Student: A tyrosine stands out on a helix of subtilase cytotoxin subunit B, from Enterobacterales, hydrogen-bonded to a glutamate of a 64-residue minibinder.

The target is: MTIKRFFVCAGIMGCLSLNPAMAEWTGDARDGMFSGVVITQFHTGQIDNKPYFCIEGKQSAGSSISACSMKNSSVWGASFSTLYNQALYFYTTGQPVRIYYKPGVWTYPPFVKALTSNALVGLSTCTTSTECFGPDRKKNS

The starting binder is: SSNINLTPESRESLRRIFEEILRRRAAGASDSETIAALRRAIERHKGDPGAVAVLRMMLFGLQQ

Backbone model:
């Protein structure tokens, strides 16, 4: 009596319909970006034993954007140390950069009121106010 | 609030420090050597609160 049949091939058939493993930017291509931004403010702190930093950047036209990275915050903190060092360097040089951000990531109301809900998800250098290295995202003014 | 005021001279000095730290770390400088260099830079800039604030942020980054 050997009716210990199992359905090994069912898993294989499922794999035939799957897309290849996908690599996507944290956030997505529809997240916002601001090009030609100078970082004018830099803030560090800690909340619930998680280090965070925030930046504010301004375009020459007067538009501004704030975004934060928080260490150990799932996918949103994966590049914390890299983004911290890049942001601090650009803050000290005052050079134009592109800020990539995802709105609505931070949801703790006192944090959002004092700082922002935007997660910082990338930084790029710019050769002009409109020419920056990196993927396109939704342009915000 | 926690605004940091940097003069053009302070920005240039900080840029040079940041770039020197990057150069030395690329050449194999340890965290302890980097911390020591940053603490010496803080002492040299003790009359410039904006520069000291940025240097302390560099220290904070190393500890994360």
């Amino acid at each position: 009596m050997t009716i210990k049949r199992f359905f090994v091939c069912a898993g294989i058939m499922g794999c035939l319909s799957l897309n290849p493993a996908m690599a996507e930017w944290t956030g997505d291509a529809r997240d916002g970006m601001f090009s030609g931004v100078v970082i004018t403010q830099f803030h560090t702190g800690q909340i619930d034993n998680k280090p965070y930093f925030c930046i504010e950047g301004k375009q020459s036209a007067g538009s501004s954007i704030s975004a934060c990275s928080m260490k150990n915050s799932s996918v949103w903190g994966a590049s914390f140390s890299t983004l911290y060092n890049q942001a601090l360097y650009f803050y000290t040089t005052g050079q134009p950069v592109r800020i990539y951000y995802k709105p609505g990531v931070w949801t703790y109301p006192p944090f959002v009121k004092a700082l922002t809900s935007n997660a910082l998800v990338g930084l790029s250098t710019c050769t002009t106010s409109t020419e920056c290295f990196g993927p396109d995202r939704k342009k915000n003014s | 609030s926690s605004n940091i005021n940097l003069t053009p001279e302070s920005r240039e000095s900080l840029r040079r420090i940041f770039e020197e730290i990057l150069r030395r770390r690329a050449a194999g400088a340890s965290d302890s050597e980097t911390i020591a260099a940053l603490r010496r830079a803080i002492e040299r800039h003790k009359g410039d609160p904006g520069a000291v604030a940025v240097l302390r942020m560099m220290l904070f980054g190393l500890q994360q």

Tutor: That is the target's Tyr89, facing binder helix 1. All structures and outcomes here are computed from modelled complexes, not measured.

Student: The binder's loop residue Leu6 grazes the target's Tyr91. Is the L6E mutant a worse binder than the start?

Tutor: Yes, it is predicted to bind worse, so the start stays. No reliable pose emerges; a charge may be unwelcome beside that ring.

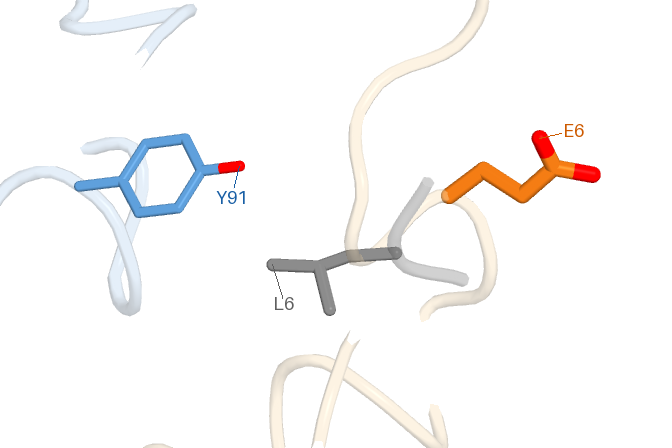
L6E near Tyr91, overlaid on the earlier pose, with the old side chain gray, the new orange and target residues blue. Each close-up shows one of several predicted models, with close polar atoms joined by dashes; the text counts only contacts that most of the models share.

Student: Binder Arg11 hydrogen-bonds to the target's Tyr91 backbone, Leu14 touches Thr92, and helix 3's Phe60 meets Thr44, Pro51 and Tyr84. Is R11M/L14V/F60Y beneficial?

Tutor: No, it is predicted to be detrimental. Its placement is uncertain, and no single substitution can be blamed.

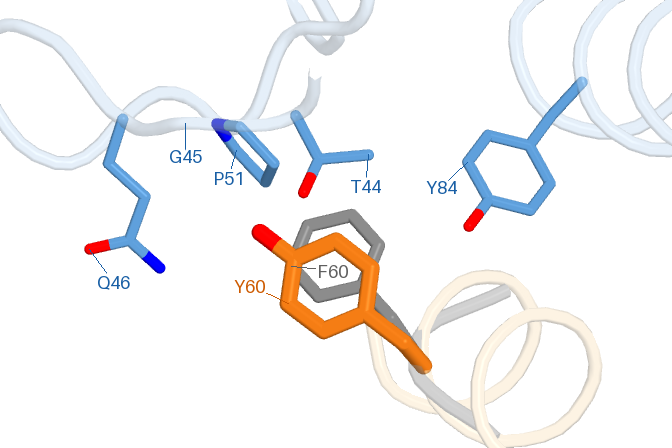
F60Y with target Thr44, Pro51 and Tyr84.

Student: Leu22, on binder helix 1, has no lasting target contact. How does L22F change affinity?

Tutor: The prediction raises it, making this the running best. Phe22 reaches the target's Asn85, probably extending the packed surface. Binder Arg15 also gains Tyr89, though Phe60 loses Pro51.

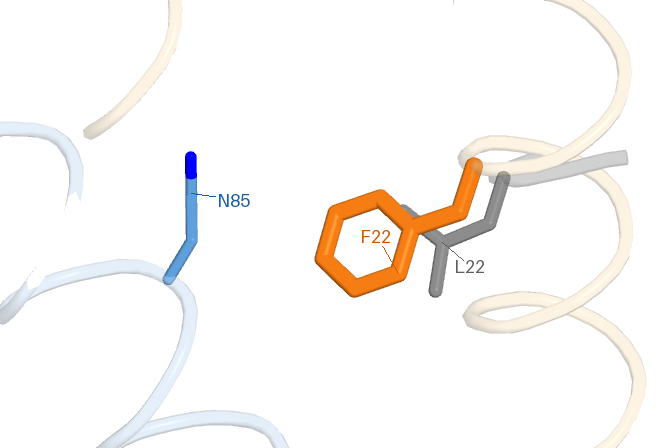
L22F with target Asn85.

Student: Binder Arg11 now bonds to the target's Tyr91 and Thr92 backbone, and Glu19 to Tyr89. Terminal Gln64 touches Pro51 and Phe80, its backbone bonding to Lys71. Does R11Y/E19L/Q64F bind worse than the running best?

Tutor: Yes, far worse in the prediction, with no dependable pose. Removing the polar side chains at 11 and 19 may contribute.

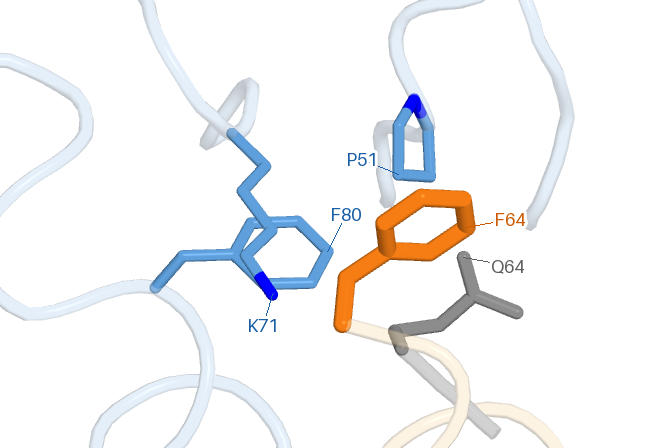
Q64F with target Pro51, Lys71 and Phe80.

Student: Binder Ser1 has no steady partner, Arg15 lies against the target's Tyr89 and Thr93, and Phe60 against Thr44 and Tyr84. Does S1E/R15E/F60L help engagement?

Tutor: No, it is predicted to be very detrimental. Without a trustworthy pose, the charge changes and the lost ring cannot be separated.

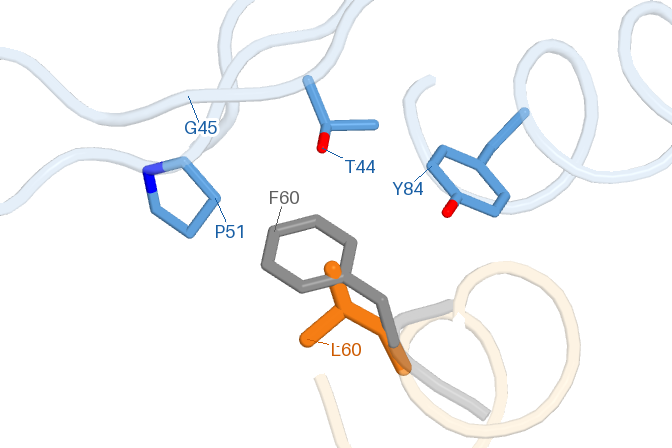
F60L with target Thr44, Pro51 and Tyr84.

Student: Binder Leu14 rests on the target's Thr92. What does L14F do to affinity?

Tutor: It lowers predicted affinity sharply. The pose is unresolved, but a rigid ring may be too bulky here.

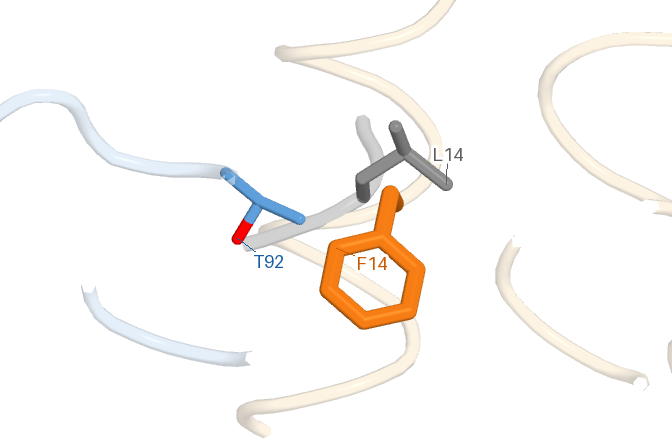
L14F with target Thr92.

Student: On binder helix 3, Ala51 and Gln63 lack steady contacts, while Phe60 touches the target's Thr44 and Tyr84. Is A51S/F60W/Q63E a worse binder?

Tutor: No, it is predicted to bind better and becomes the running best. Trp60 keeps those partners and adds Pro51 and Phe80. Its broader ring is the likeliest cause, since Ser51 and Glu63 have no steady contacts, but it is not isolated.

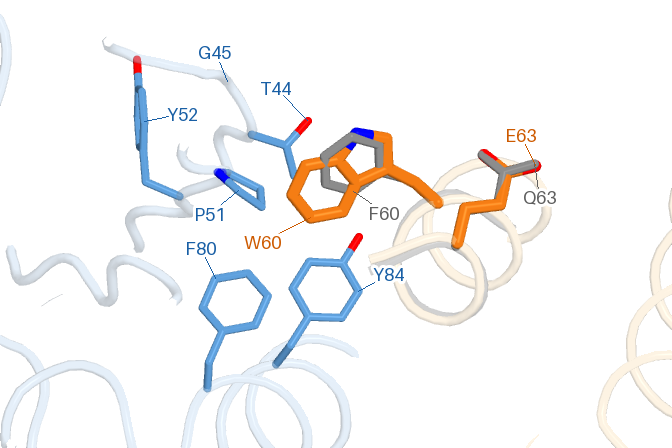
F60W and Q63E with target Thr44, Pro51, Phe80 and Tyr84.

Student: Binder Arg11 still bonds to the target's Tyr91 and Thr92 backbone. Is R11Y alone beneficial?

Tutor: No, the prediction is strongly detrimental. Tyr11 lies against Thr92 and Thr93 but loses the hydrogen bonds. Carbonyls at this helix end probably favor arginine's positively charged donor group.

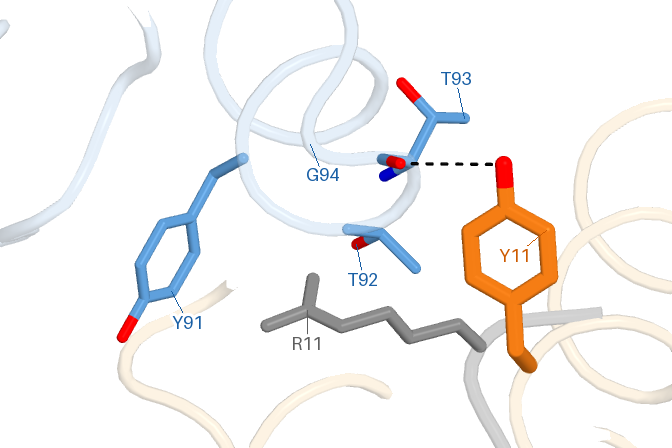
R11Y with target Tyr91, Thr92 and Thr93.

Student: Val54, on binder helix 3, only brushes the target's Leu88 and Thr92. How does V54I change affinity?

Tutor: It is predicted to raise it, and is carried forward. Ile54 settles against Leu88 and Tyr91, its extra carbon probably filling a hydrophobic gap.

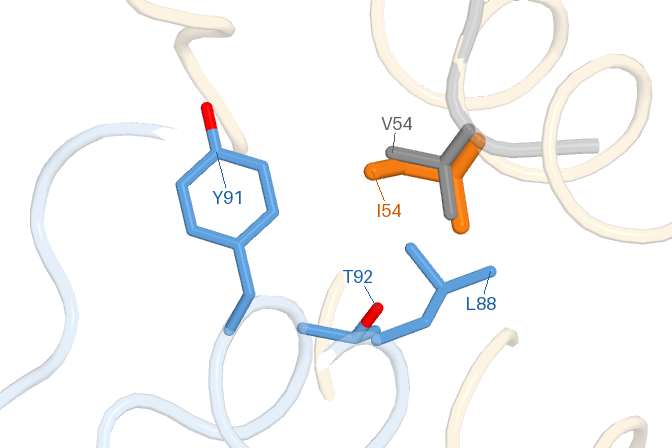
V54I with target Leu88, Tyr91 and Thr92.

Student: Binder Asn3 skims the target's Thr40, Gln41 and Tyr91. Met57 contacts Phe42 and Leu88, with a backbone bond to Tyr84, and Met58 touches Leu88. Does N3F/M57I/M58F bind worse?

Tutor: Yes, far worse by prediction. Phe3 just grazes Gln41, while Ile57 and Phe58 keep their predecessors' partners. However, binder Arg11 loses its Tyr91 bond and Trp60 loses Phe80, so stiffer side chains may shift the fit.

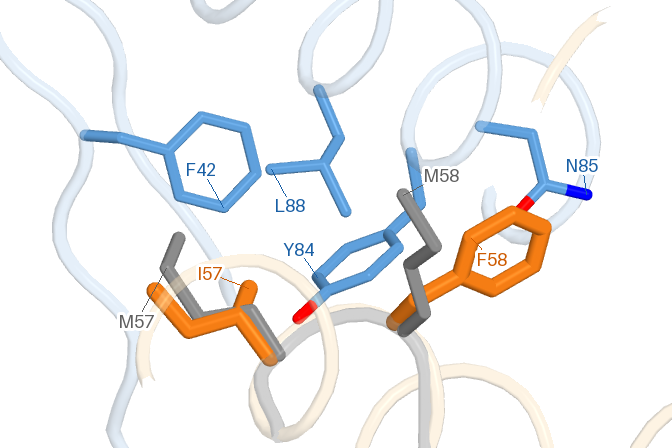
M57I and M58F with target Phe42, Tyr84 and Leu88.

Student: Binder Leu14 touches the target's Thr92; Phe18 covers Asn85, Leu88 and Tyr89; Met57 meets Phe42 and Leu88. Can L14Y/F18Y/M57F be regarded as beneficial?

Tutor: No, it is predicted to be detrimental. Tyr14 keeps Thr92, Tyr18 loses Asn85 but bonds to the Tyr89 backbone, and Phe57 adds Thr44. Binder Arg15 and Glu19 stop packing against Tyr89, and Ile54 trades Leu88 for Thr92, suggesting crowding.

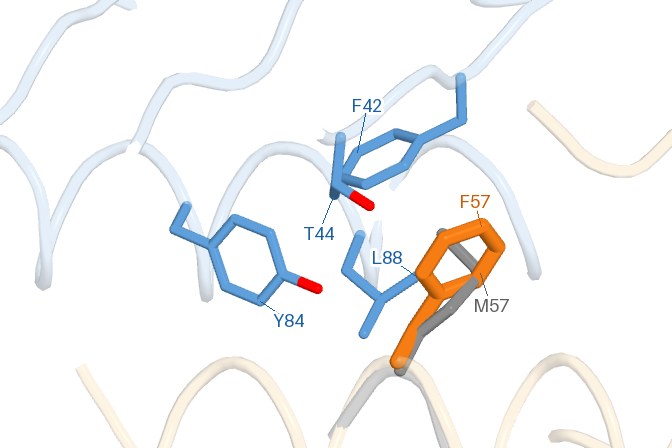
M57F with target Phe42, Thr44, Tyr84 and Leu88.

Student: Binder Gln64 lies against the target's Pro51 and Phe80 and bonds through its backbone to Lys71. How does Q64F alone affect affinity?

Tutor: Predicted affinity falls steeply. Phe64 keeps those contacts and adds Tyr84, but binder Trp60 loses Phe80. The two rings may compete for one patch.

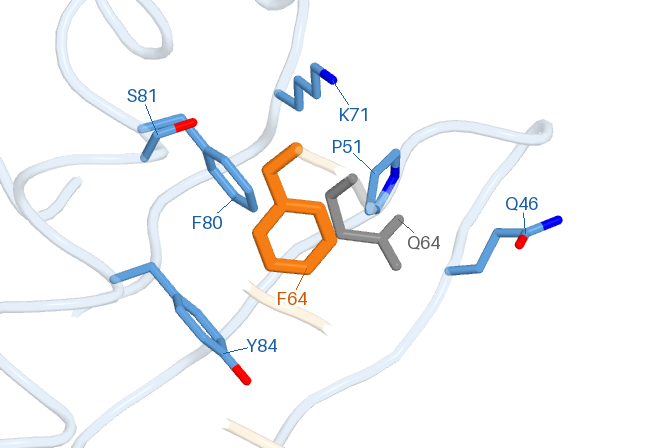
Q64F with target Pro51, Lys71, Phe80 and Tyr84.

Student: The binder's loop residue Ile4 packs against and backbone-bonds to the target's Tyr91. Arg11 bonds to Tyr91 and Thr92, and Arg15 touches Tyr89 and Thr93. Is I4E/R11V/R15P worse than the running best?

Tutor: Yes, it is predicted to bind much worse. Glu4 loses Tyr91, and Val11 merely brushes Thr92. Pro15 adds Thr92 but may distort helix 1. Any of these could contribute.

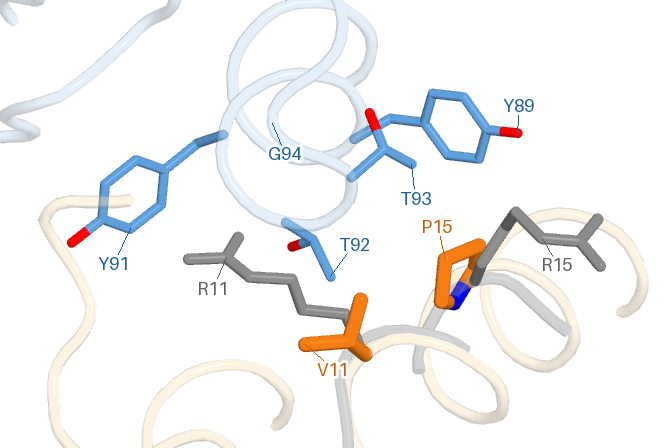
R15P and R11V with target Tyr89, Tyr91, Thr92 and Thr93.

Student: Binder Phe18 spans the target's Asn85, Leu88 and Tyr89. Is F18R beneficial?

Tutor: No, it is computed to be highly detrimental. Arg18 keeps only Tyr89, and binder Arg11, Leu14 and Arg15 all lose contacts. A charge probably suits this largely nonpolar surface poorly.

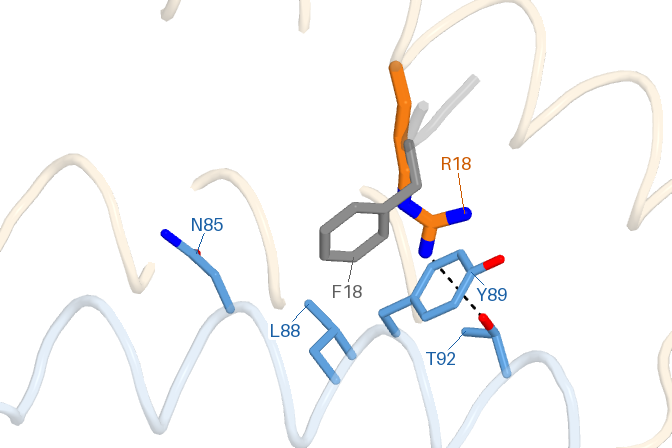
F18R with target Asn85, Leu88 and Tyr89.

Student: Binder Arg11 holds the target's Tyr91 and Thr92 backbone, Trp60 meets Thr44, Pro51, Phe80 and Tyr84, and Gly61 grazes Tyr84. How does R11H/W60Y/G61M change affinity?

Tutor: It is predicted to lower it greatly. No convincing pose forms, so the cause is unclear, though histidine lacks arginine's reach.

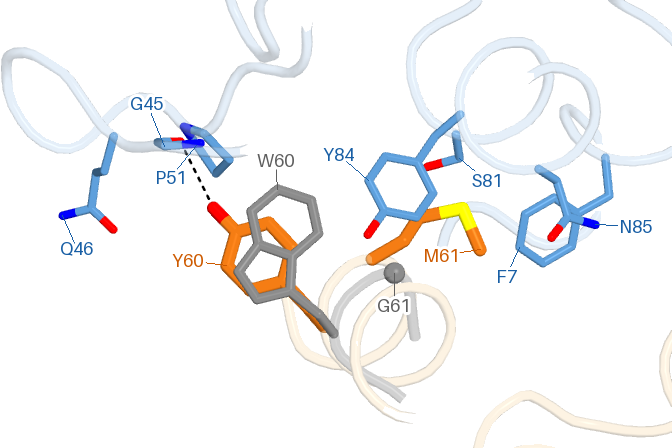
W60Y and G61M with target Pro51, Tyr84 and Asn85.

Student: Binder Ile4 holds the target's Tyr91, Arg15 touches Tyr89 and Thr93, and Phe18 covers Asn85, Leu88 and Tyr89. Does I4V/R15K/F18M bind worse?

Tutor: No, it is predicted to bind better and is the new running best. Val4 and Lys15 preserve the old contacts, Met18 swaps Asn85 for Thr92, and binder Phe22 gains Tyr89. Flexible methionine may let the helix settle, but the credit cannot be divided.

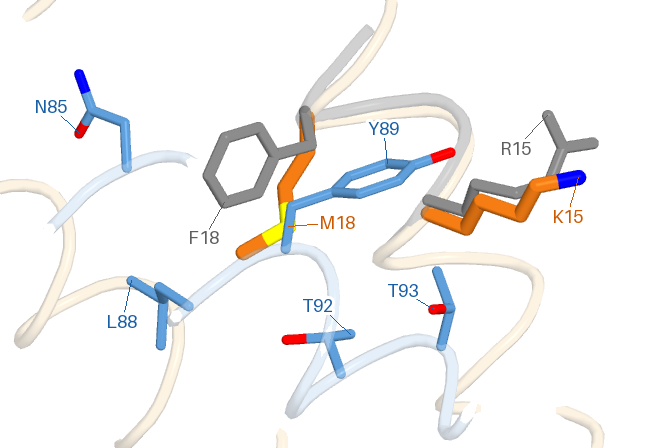
F18M and R15K with target Leu88, Tyr89, Thr92 and Thr93.

Student: Binder Lys15 lies across the target's Tyr89 and Thr93. Is K15N beneficial?

Tutor: No, it is predicted to be severely detrimental. Asn15 keeps Tyr89 but loses Thr93, perhaps lacking the long, flexible chain of lysine or arginine.

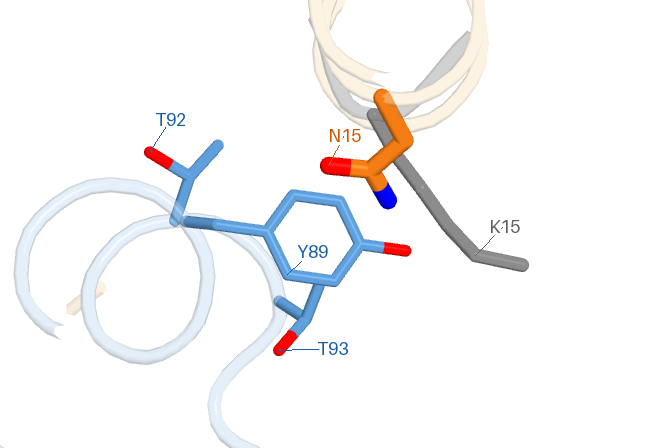
K15N with target Tyr89, Thr92 and Thr93.

Student: Which design is best overall, and what does this target want?

Tutor: The one carrying I4V/R15K/F18M/L22F/A51S/V54I/F60W/Q63E, predicted to bind far better than the start, with a confidently modelled interface.

Its sequence is: SSNVNLTPESRESLKRIMEEIFRRRAAGASDSETIAALRRAIERHKGDPGSVAILRMMLWGLEQ

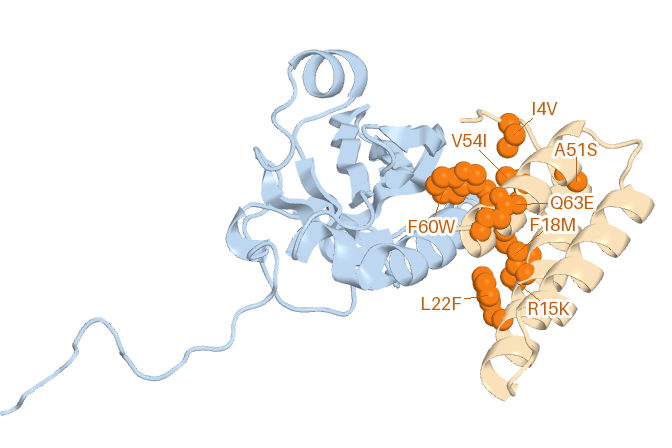
The final complex, target pale blue and binder pale orange, with side chains that differ from the start as orange spheres.

Tutor: The predictions favor nonpolar packing along the target helix from Tyr84 to Thr93. On binder helix 1, that means leucine at 14, methionine at 18 and phenylalanine at 22. Arginine at 11 supplies backbone hydrogen bonding, a long basic side chain at 15 spans Tyr89 and Thr93, and Glu19 retains its bond to Tyr89.

On helix 3, they favor isoleucine at 54 and methionines at 57 and 58 around the target's Leu88, with tryptophan at 60 against Thr44, Pro51, Phe80 and Tyr84. A branched hydrophobic residue at binder position 4 holds the target's Tyr91. Support for 4, 18, 19, 57, 58 and 60 rests largely on grouped substitutions.

They disfavor glutamate at 6, tyrosine at 11, phenylalanine at 14 or 64, asparagine at 15 and arginine at 18.